Editing a nanobody against a Sphingomonadaceae peptide with a Nif11-like leader

The starting design was a 120-residue nanobody modelled against a largely helical target, a ribosomally synthesized peptide with a Nif11-like leader from Sphingomonadaceae. It met the target with all three CDR loops and a stretch of framework.

Target sequence: MEDRKHIHDFVHRLWQSPELRARFEADAGAVLAEQGFAEAECALLLDGEFPALGELGMHPLAQMVYSLARNPQIADQISFGDYLEDLE

Starting nanobody: QVQLQESGGGLVQAGGSLRLSCAASGSIISSGFNGWYRQAPGKQRELVAAIRPDGYTFYANSVKGRFTISRDNAANTVYLQMNSLKPEDTAVYYCNVNYPVGRGLYEDYWGQGTQVTVSS

The two are predicted to dock like this:
């Protein structure tokens, strides 16, 4: 359960990149491994439920954005402004 | 199958208040995370406020201290109380429900939008 900034940076990249979202939808495990997450972190991110994301120490907003990013139809249509950029 | 019905929009003078309501036809409000979004002409739809099943609330910086999201699970309804309204709050406001379908995934539902117009 390591650096939540690394996790939040990944969520930000996931939100900003339709290409990364498509890859994540196709093979989430491969993408997480490429991002350098430890096995325990990957398991919690793949679980994806709010309690599991909370175990990672994710900010509640980042948890919500992560969930929305896994719905490609919604992610291309909405803006969160710069809220993710301020998360530590 | 599930329907969201928004109400409470309209024309109001700057400094005024409006209360938006979003009633769901099914029992989906308590289990998901819910949001109000707004879209001004020529802009992307943006998050205004959100509420999670655990009661955590989030507000856009532009509305903090002026807007309050709440919900009534028994009435299957989400509210947005908008106080101290400004012309820059003028937009179509959309209710959104994200209902869990398992494995951390959600199905999204949207209302048709209600116009809020704030005159100076």
């Amino acid at each position: 359960m390591e650096d939540r900034k690394h996790i939040h940076d990944f969520v930000h990249r996931l939100w900003q990149s339709p290409e990364l979202r498509a890859r994540f939808e196709a093979d989430a495990g491969a993408v997480l491994a490429e991002q350098g997450f430890a096995e325990a972190e990957c398991a919690l991110l793949l679980d994806g439920e709010f309690p599991a994301l909370g175990e990672l120490g994710m900010h509640p907003l980042a948890q919500m954005v992560y969930s929305l990013a896994r719905n490609p139809q919604i992610a291309d249509q909405i803006s969160f402004g710069d809220y993710l950029e301020d998360l530590e | 199958q599930v329907q969201l019905q928004e109400s409470g929009g309209g024309l109001v003078q700057a400094g005024g208040s409006l209360r938006l309501s979003c009633a769901a036809s099914g029992s989906i409000i308590s289990s998901g995370f819910n949001g109000w979004y707004r879209q001004a002409p020529g802009k992307q739809r943006e998050l205004v406020a959100a509420i999670r099943p655990d009661g955590y609330t989030f507000y856009a910086n532009s509305v903090k201290g002026r807007f309050t999201i709440s919900r009534d699970n028994a009435a299957n309804t989400v509210y947005l109380q908008m106080n101290s309204l400004k012309p820059e709050d003028t937009a179509v406001y959309y209710c959104n429900v994200n209902y869990p379908v398992g494995r951390g995934l959600y199905e999204d539902y949207w209302g048709q939008g209600t116009q809020v117009t704030v005159s100076s």

Numbering runs sequentially along each chain, without an antibody numbering scheme. All structures and binding effects here were computed, and however plausible, none was measured.

In CDR1, Phe33 lay against the target's Phe50, Met64, Ser67 and Leu68. CDR2 covered the target's His59 to Met64 and reached its Tyr83, while CDR3 ran past target Glu49, Ser67, Arg70 and Asn71. The framework gathered around target Ile78 and Ser79. Each design was made from the current lead, initially this one, and compared with it.

The first design had aspartate in place of Gly102 in CDR3 and was a poorer predicted binder. The glycine had only grazed the target's Glu49, and the aspartate found no stable partner. The framework's Leu47 also lost its backbone hydrogen bond to target Ser79. An acid may have been unwelcome so near a glutamate, or the loop may have needed glycine's flexibility.

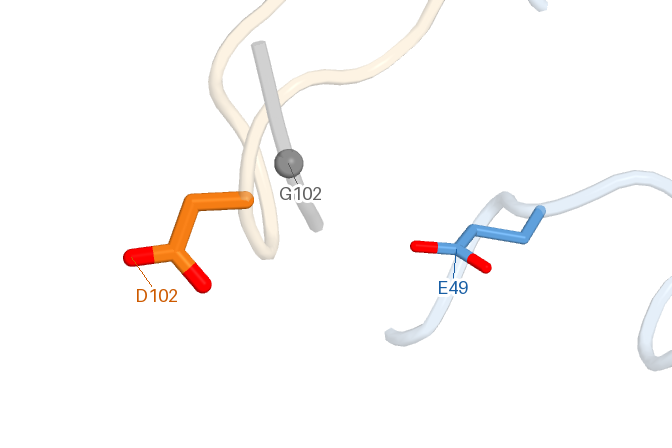
Aspartate in place of Gly102 near target Glu49, with the old side chain gray, the new one orange and target residues blue. Here and below, any dashes link polar atoms that lie close in one sampled model; a bond that most other predictions lack is treated as absent in the text.

Leucine in place of Phe58 in CDR2 was inferior by the score. Leucine kept the ring's contacts with target Leu61 and Tyr83 and added Met64, but the binder's hydrogen bonds from Leu47 to Ser79 and from Asn61 to Tyr83 disappeared. A flat ring may have suited this hydrophobic patch better than a branched chain.

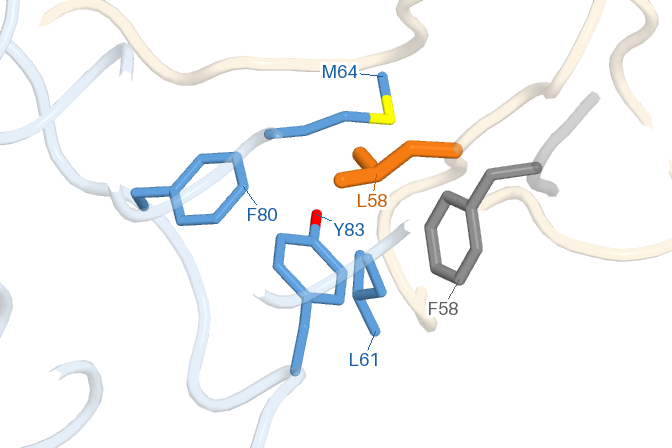
Leucine in place of Phe58, with target Leu61, Met64, Phe80 and Tyr83.

Serine in place of Gly102 gave a poorer predicted binder. Like glycine, it only brushed target Glu49, and the bond from the binder's Leu47 to Ser79 went missing again. Since a small neutral residue also fell short, charge could not be the whole explanation, and the loop probably favored glycine's backbone freedom.

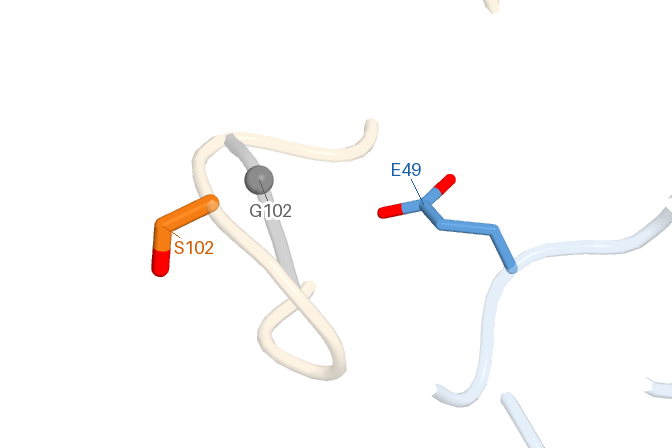
Serine in place of Gly102, beside target Glu49.

The next design combined leucine in place of Phe58 with arginine in place of Leu105, and it was inferior by the score. Leu58 made the same contacts as before. In CDR3, Leu105 had rested against the target's Arg70, whereas the arginine held no lasting contact. Repulsion between the arginines was plausible, but Leu58 had been unfavorable alone, so the second edit's share was unclear.

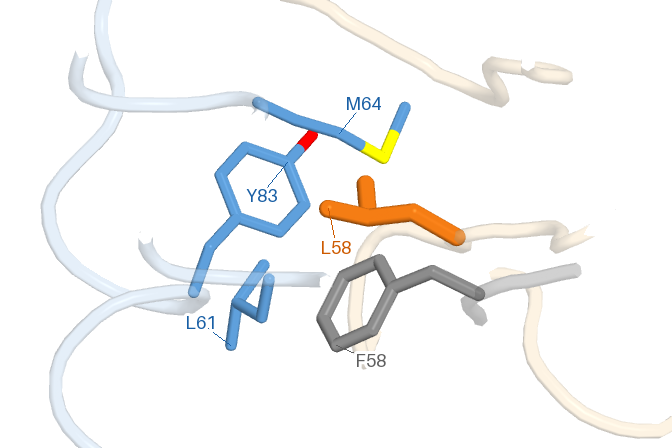
Leucine in place of Phe58, with target Leu61, Met64 and Tyr83.

Tyrosine in place of Phe58, together with glycine in place of Arg103, produced a better predicted binder. Tyr58 stayed on target Leu61 and traded Tyr83 for Phe80. Gly103 gave up the arginine's backbone hydrogen bond to target Glu49 and lay lightly by Leu46 and Asp47. Elsewhere, the binder's Lys64 formed a salt bridge with target Asp86. Keeping a ring while adding a hydroxyl may have helped, as may a more flexible CDR3, but neither edit was tested alone. Both were carried forward in the new lead.

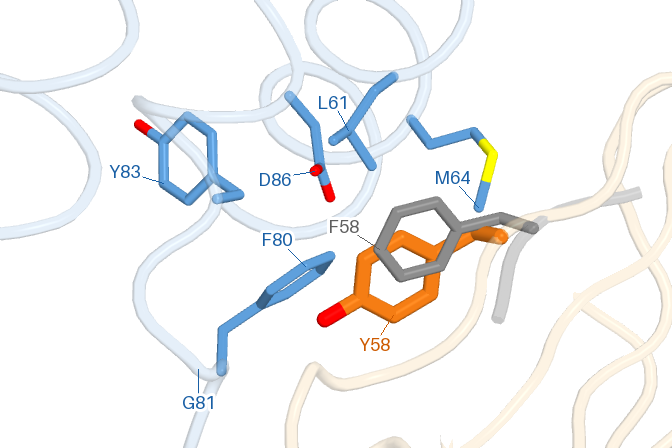
Tyrosine in place of Phe58, with target Leu61, Met64, Phe80, Gly81, Tyr83 and Asp86.

With isoleucine in place of Gly32 and valine in place of Arg52, the design was far inferior by the score. Ile32 leaned on target Phe50, which glycine had hardly reached. Arg52 in CDR2 had lain along target Phe50, Pro60 and Met64, hydrogen bonding to Gln63 and the Pro60 backbone. Valine, short and nonpolar, kept only the Pro60 and Met64 contacts. The missing bonds were a likely cost, though the pairing left that unproven.

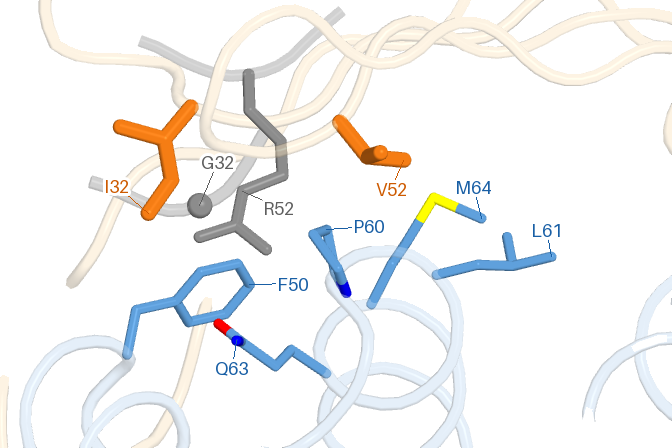
Valine in place of Arg52 and isoleucine in place of Gly32, with target Phe50, Pro60, Leu61, Gln63 and Met64.

Lysine in place of Tyr58 made a much poorer predicted binder. The tyrosine had sat against target Leu61 and Phe80, and with lysine the complex could not be modelled reliably. There were no new contacts to read, but a flexible, charged chain was presumably a bad substitute for a ring among hydrophobic residues.

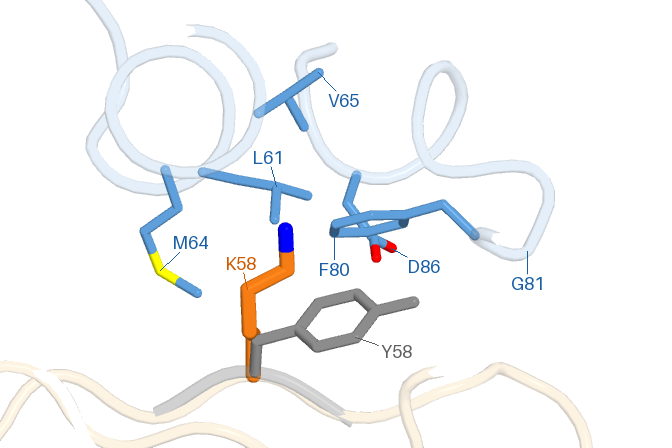
Lysine in place of Tyr58, laid onto the earlier design's pose, with target Leu61, Met64, Val65, Phe80, Gly81 and Asp86.

A design with arginine in place of Ser31 in CDR1 was superior by the score. Serine had scarcely touched target Phe50, while the longer arginine reached Glu49 and formed a salt bridge. In CDR3, the Gly103 backbone gained a hydrogen bond to target Arg70, and Tyr106 gained one to the backbone of target Gly48. A position that had done little now supplied a complementary charge, which likely explained the gain. This design became the current lead.

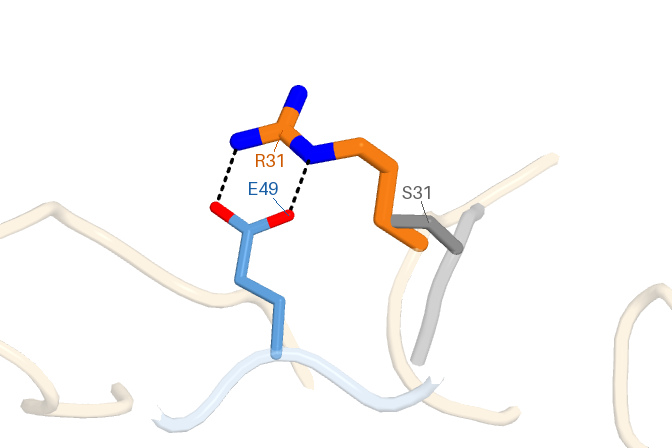
Arginine in place of Ser31, with target Glu49.

Isoleucine in place of Gly32, this time alone, was a poorer predicted binder. Where glycine had skimmed target Phe50, isoleucine met Ser67. The binder's Asn98 lost its hydrogen bond to that serine, and Gly103 lost its bond to target Arg70. The added bulk seemed to disturb CDR3, so it may also have contributed to the earlier paired result.

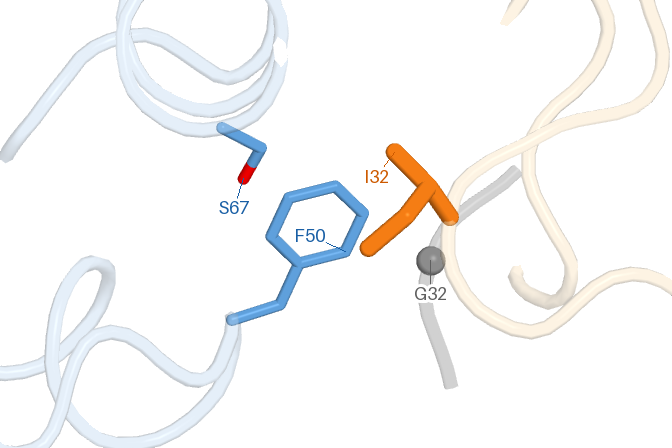
Isoleucine in place of Gly32, with target Phe50 and Ser67.

Next came tyrosine in place of Arg52 with glutamate in place of Tyr56, a pair that was far inferior by the score. No dependable binding pose emerged. The edits removed both the arginine's hydrogen bonds and the ring that had covered target His59, Pro60, Leu61 and Met64. Either loss could have mattered, and this design could not separate them.

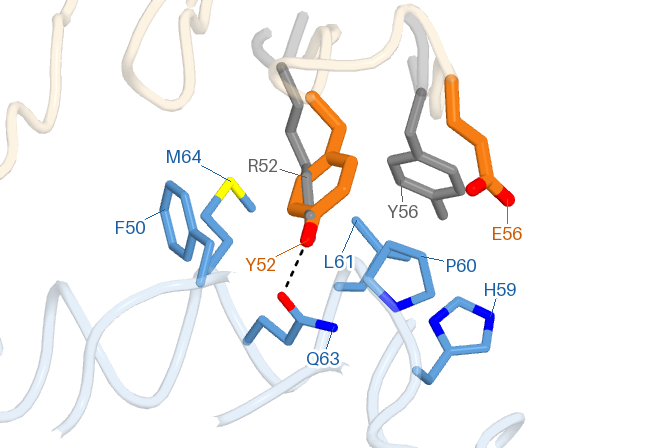
Tyrosine in place of Arg52 and glutamate in place of Tyr56, with target Phe50, His59, Pro60, Leu61, Gln63 and Met64.

Valine in place of Pro100 and valine in place of Tyr106 together gave a much poorer predicted binder. Val100 touched target Glu49 as proline had. Tyr106 had spanned target Gly48, Ser67 and Arg70, hydrogen bonding to the backbones of Gly48 and Arg70, but Val106 made only glancing contact with Ser67 and Asn71. The salt bridge from the binder's Arg31 was lost too. The contacts pointed toward position 106, without isolating it.

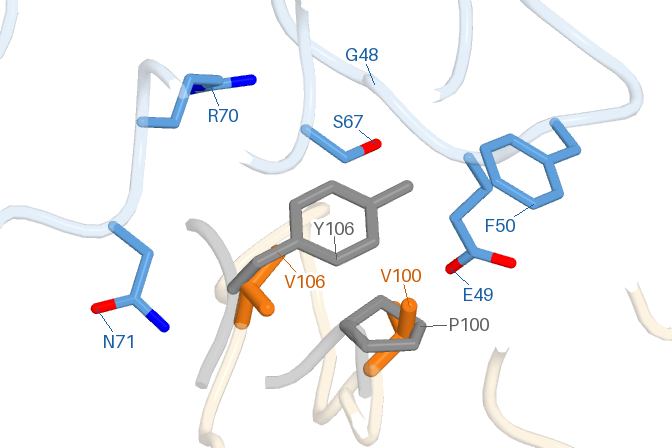
Valine in place of Tyr106 and of Pro100, with target Gly48, Glu49, Phe50, Ser67, Arg70 and Asn71.

On its own, tyrosine in place of Arg52 was far inferior by the score. Again the model settled on no trustworthy pose, so this edit was enough for a large drop without Glu56. Like valine, tyrosine presumably could not match arginine's combination of a long nonpolar stem and a tip able to bond to target Gln63 and the Pro60 backbone.

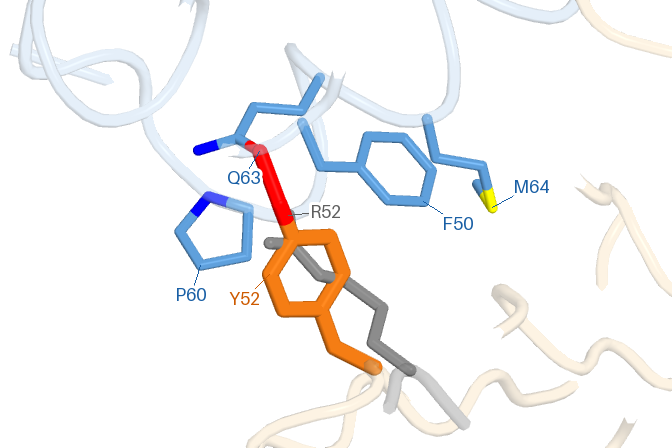
Tyrosine in place of Arg52, with target Phe50, Pro60, Gln63 and Met64.

Arginine in place of Pro100 yielded a much poorer predicted binder. It kept proline's contact with target Glu49, added a salt bridge there and hydrogen bonded to the Asp47 backbone. However, it also brought a positive charge close to target Arg70, which lost its bonds to the backbones of the binder's Gly103 and Gly104. Repulsion and a disturbed loop apparently outweighed the new salt bridge.

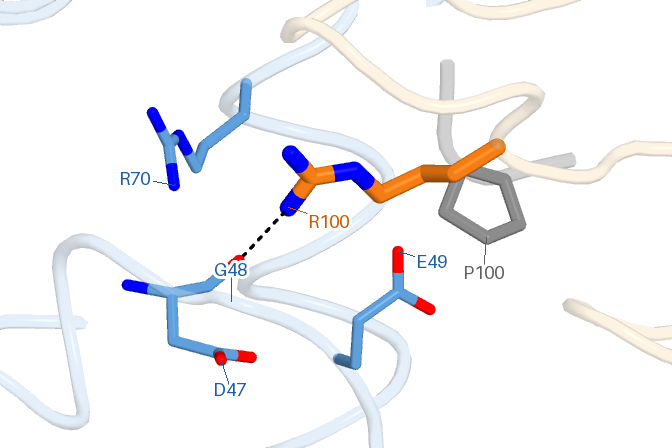
Arginine in place of Pro100, with target Asp47, Gly48, Glu49 and Arg70.

Tyrosine in place of Pro100 came out about level by the score. It too stayed against target Glu49 and bonded to the Asp47 backbone. The binder's Tyr106 picked up target Phe50, while several CDR3 contacts with Arg70 slipped away. Gains and losses may have cancelled, and the position evidently had room for a large neutral residue. The current lead kept its proline.

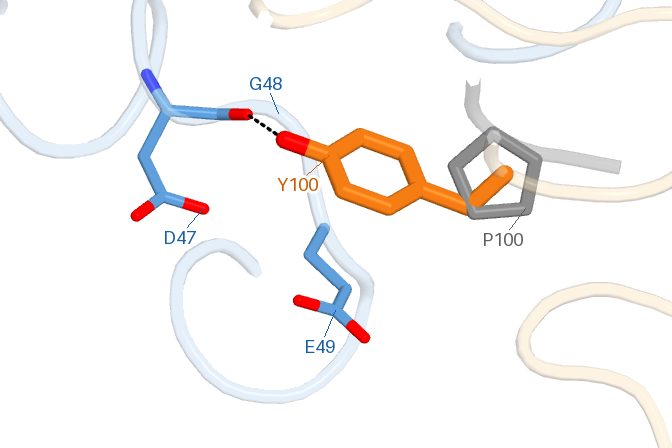
Tyrosine in place of Pro100, with target Asp47, Gly48 and Glu49.

With asparagine in place of Tyr106, the nanobody was a much poorer predicted binder. Asparagine only skirted target Ser67 and Asn71, losing the ring's contacts from Gly48 to Arg70. The hydrogen bonds from the binder's Asn98 and Gly103 went as well. Neither small replacement, polar or nonpolar, had filled this space, suggesting that the tyrosine anchored CDR3.

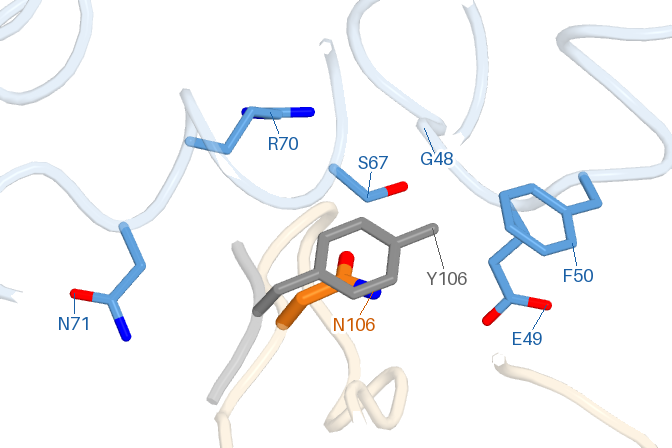
Asparagine in place of Tyr106, with target Gly48, Glu49, Phe50, Ser67, Arg70 and Asn71.

Lysine in place of Pro100 was inferior by the score. It touched target Glu49, as proline had, without forming a salt bridge, and the binder's Gly103 and Tyr106 lost their backbone bonds to target Arg70. The tolerated tyrosine had shed those bonds too, so they did not explain the result alone. Positive charge, shared by lysine and arginine, was the likelier liability.

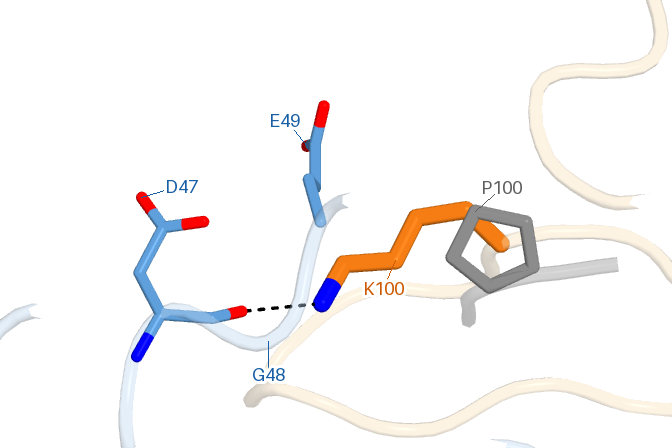
Lysine in place of Pro100, with target Asp47, Gly48 and Glu49.

Tryptophan in place of Tyr56 gave a better predicted binder. It kept the contacts with target Pro60 and Leu61 but dropped His59 and Met64. The framework's Leu47 meanwhile exchanged target Ser79 and Phe80 for Met64 and Tyr83. The broader ring may have covered the hydrophobic surface more snugly, though the contacts offered no clear explanation. The edit was kept in the new lead.

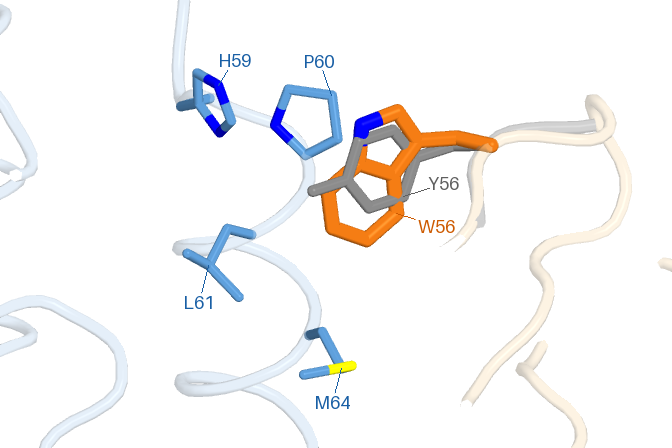
Tryptophan in place of Tyr56, with target His59, Pro60, Leu61 and Met64.

Valine in place of Phe33 was far inferior by the score. The phenylalanine had rested on target Met64 and Leu68, whereas valine touched Phe50 and Met64 and no longer reached Leu68. The binder's Leu47 and Tyr58 also lost contact with target Tyr83. Hydrophobic character alone seemed insufficient here without the ring's size.

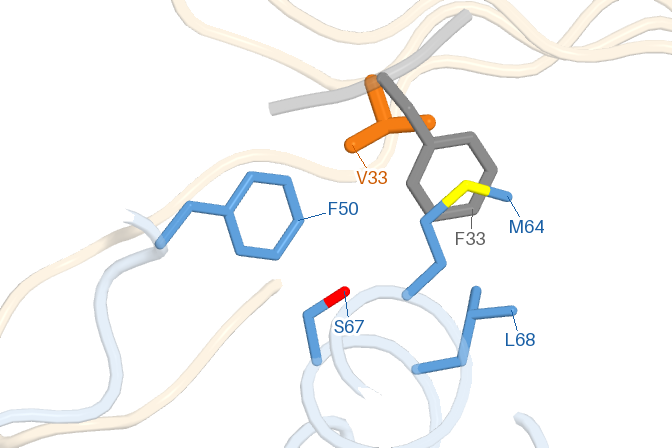
Valine in place of Phe33, with target Phe50, Met64, Ser67 and Leu68.

The best design overall carried arginine in place of Ser31, tryptophan in place of Tyr56, tyrosine in place of Phe58 and glycine in place of Arg103. It was a far better predicted binder than the start, with a confidently modelled interface.

Final nanobody: QVQLQESGGGLVQAGGSLRLSCAASGSIISRGFNGWYRQAPGKQRELVAAIRPDGWTYYANSVKGRFTISRDNAANTVYLQMNSLKPEDTAVYYCNVNYPVGGGLYEDYWGQGTQVTVSS

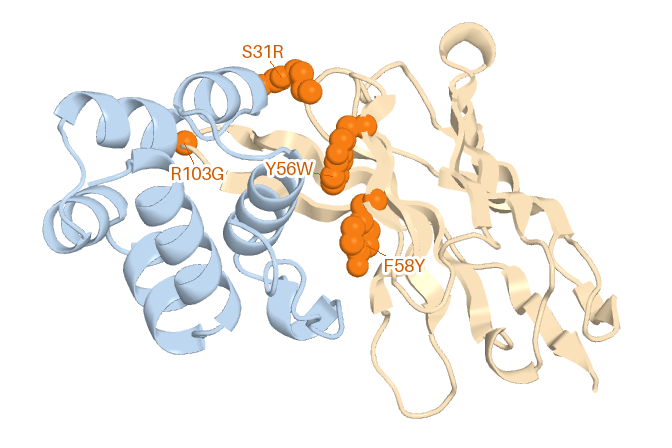
The whole final complex, with the target pale blue, the binder pale orange and side chains that differ from the start as orange spheres.

For this target, the predictions favored aromatic side chains over its hydrophobic surface: Phe33 on Met64 and Leu68, Trp56 on Pro60 and Leu61, and Tyr58 on Leu61, Met64 and Tyr83. They favored arginine at binder position 52, bonding to target Gln63 and Pro60, and at position 31, pairing with target Glu49. In CDR3 they favored Tyr106 between target Gly48 and Arg70, glycine at 102 and, with less certainty, at 103, and proline or tyrosine at 100. The framework's grip on target Ile78 persisted without being tested by an edit. The things to avoid were smaller side chains at binder positions 33 and 106, valine or tyrosine at 52, leucine or lysine at 58, bulk at 32, and positive charge at 100, close to the target's Arg70.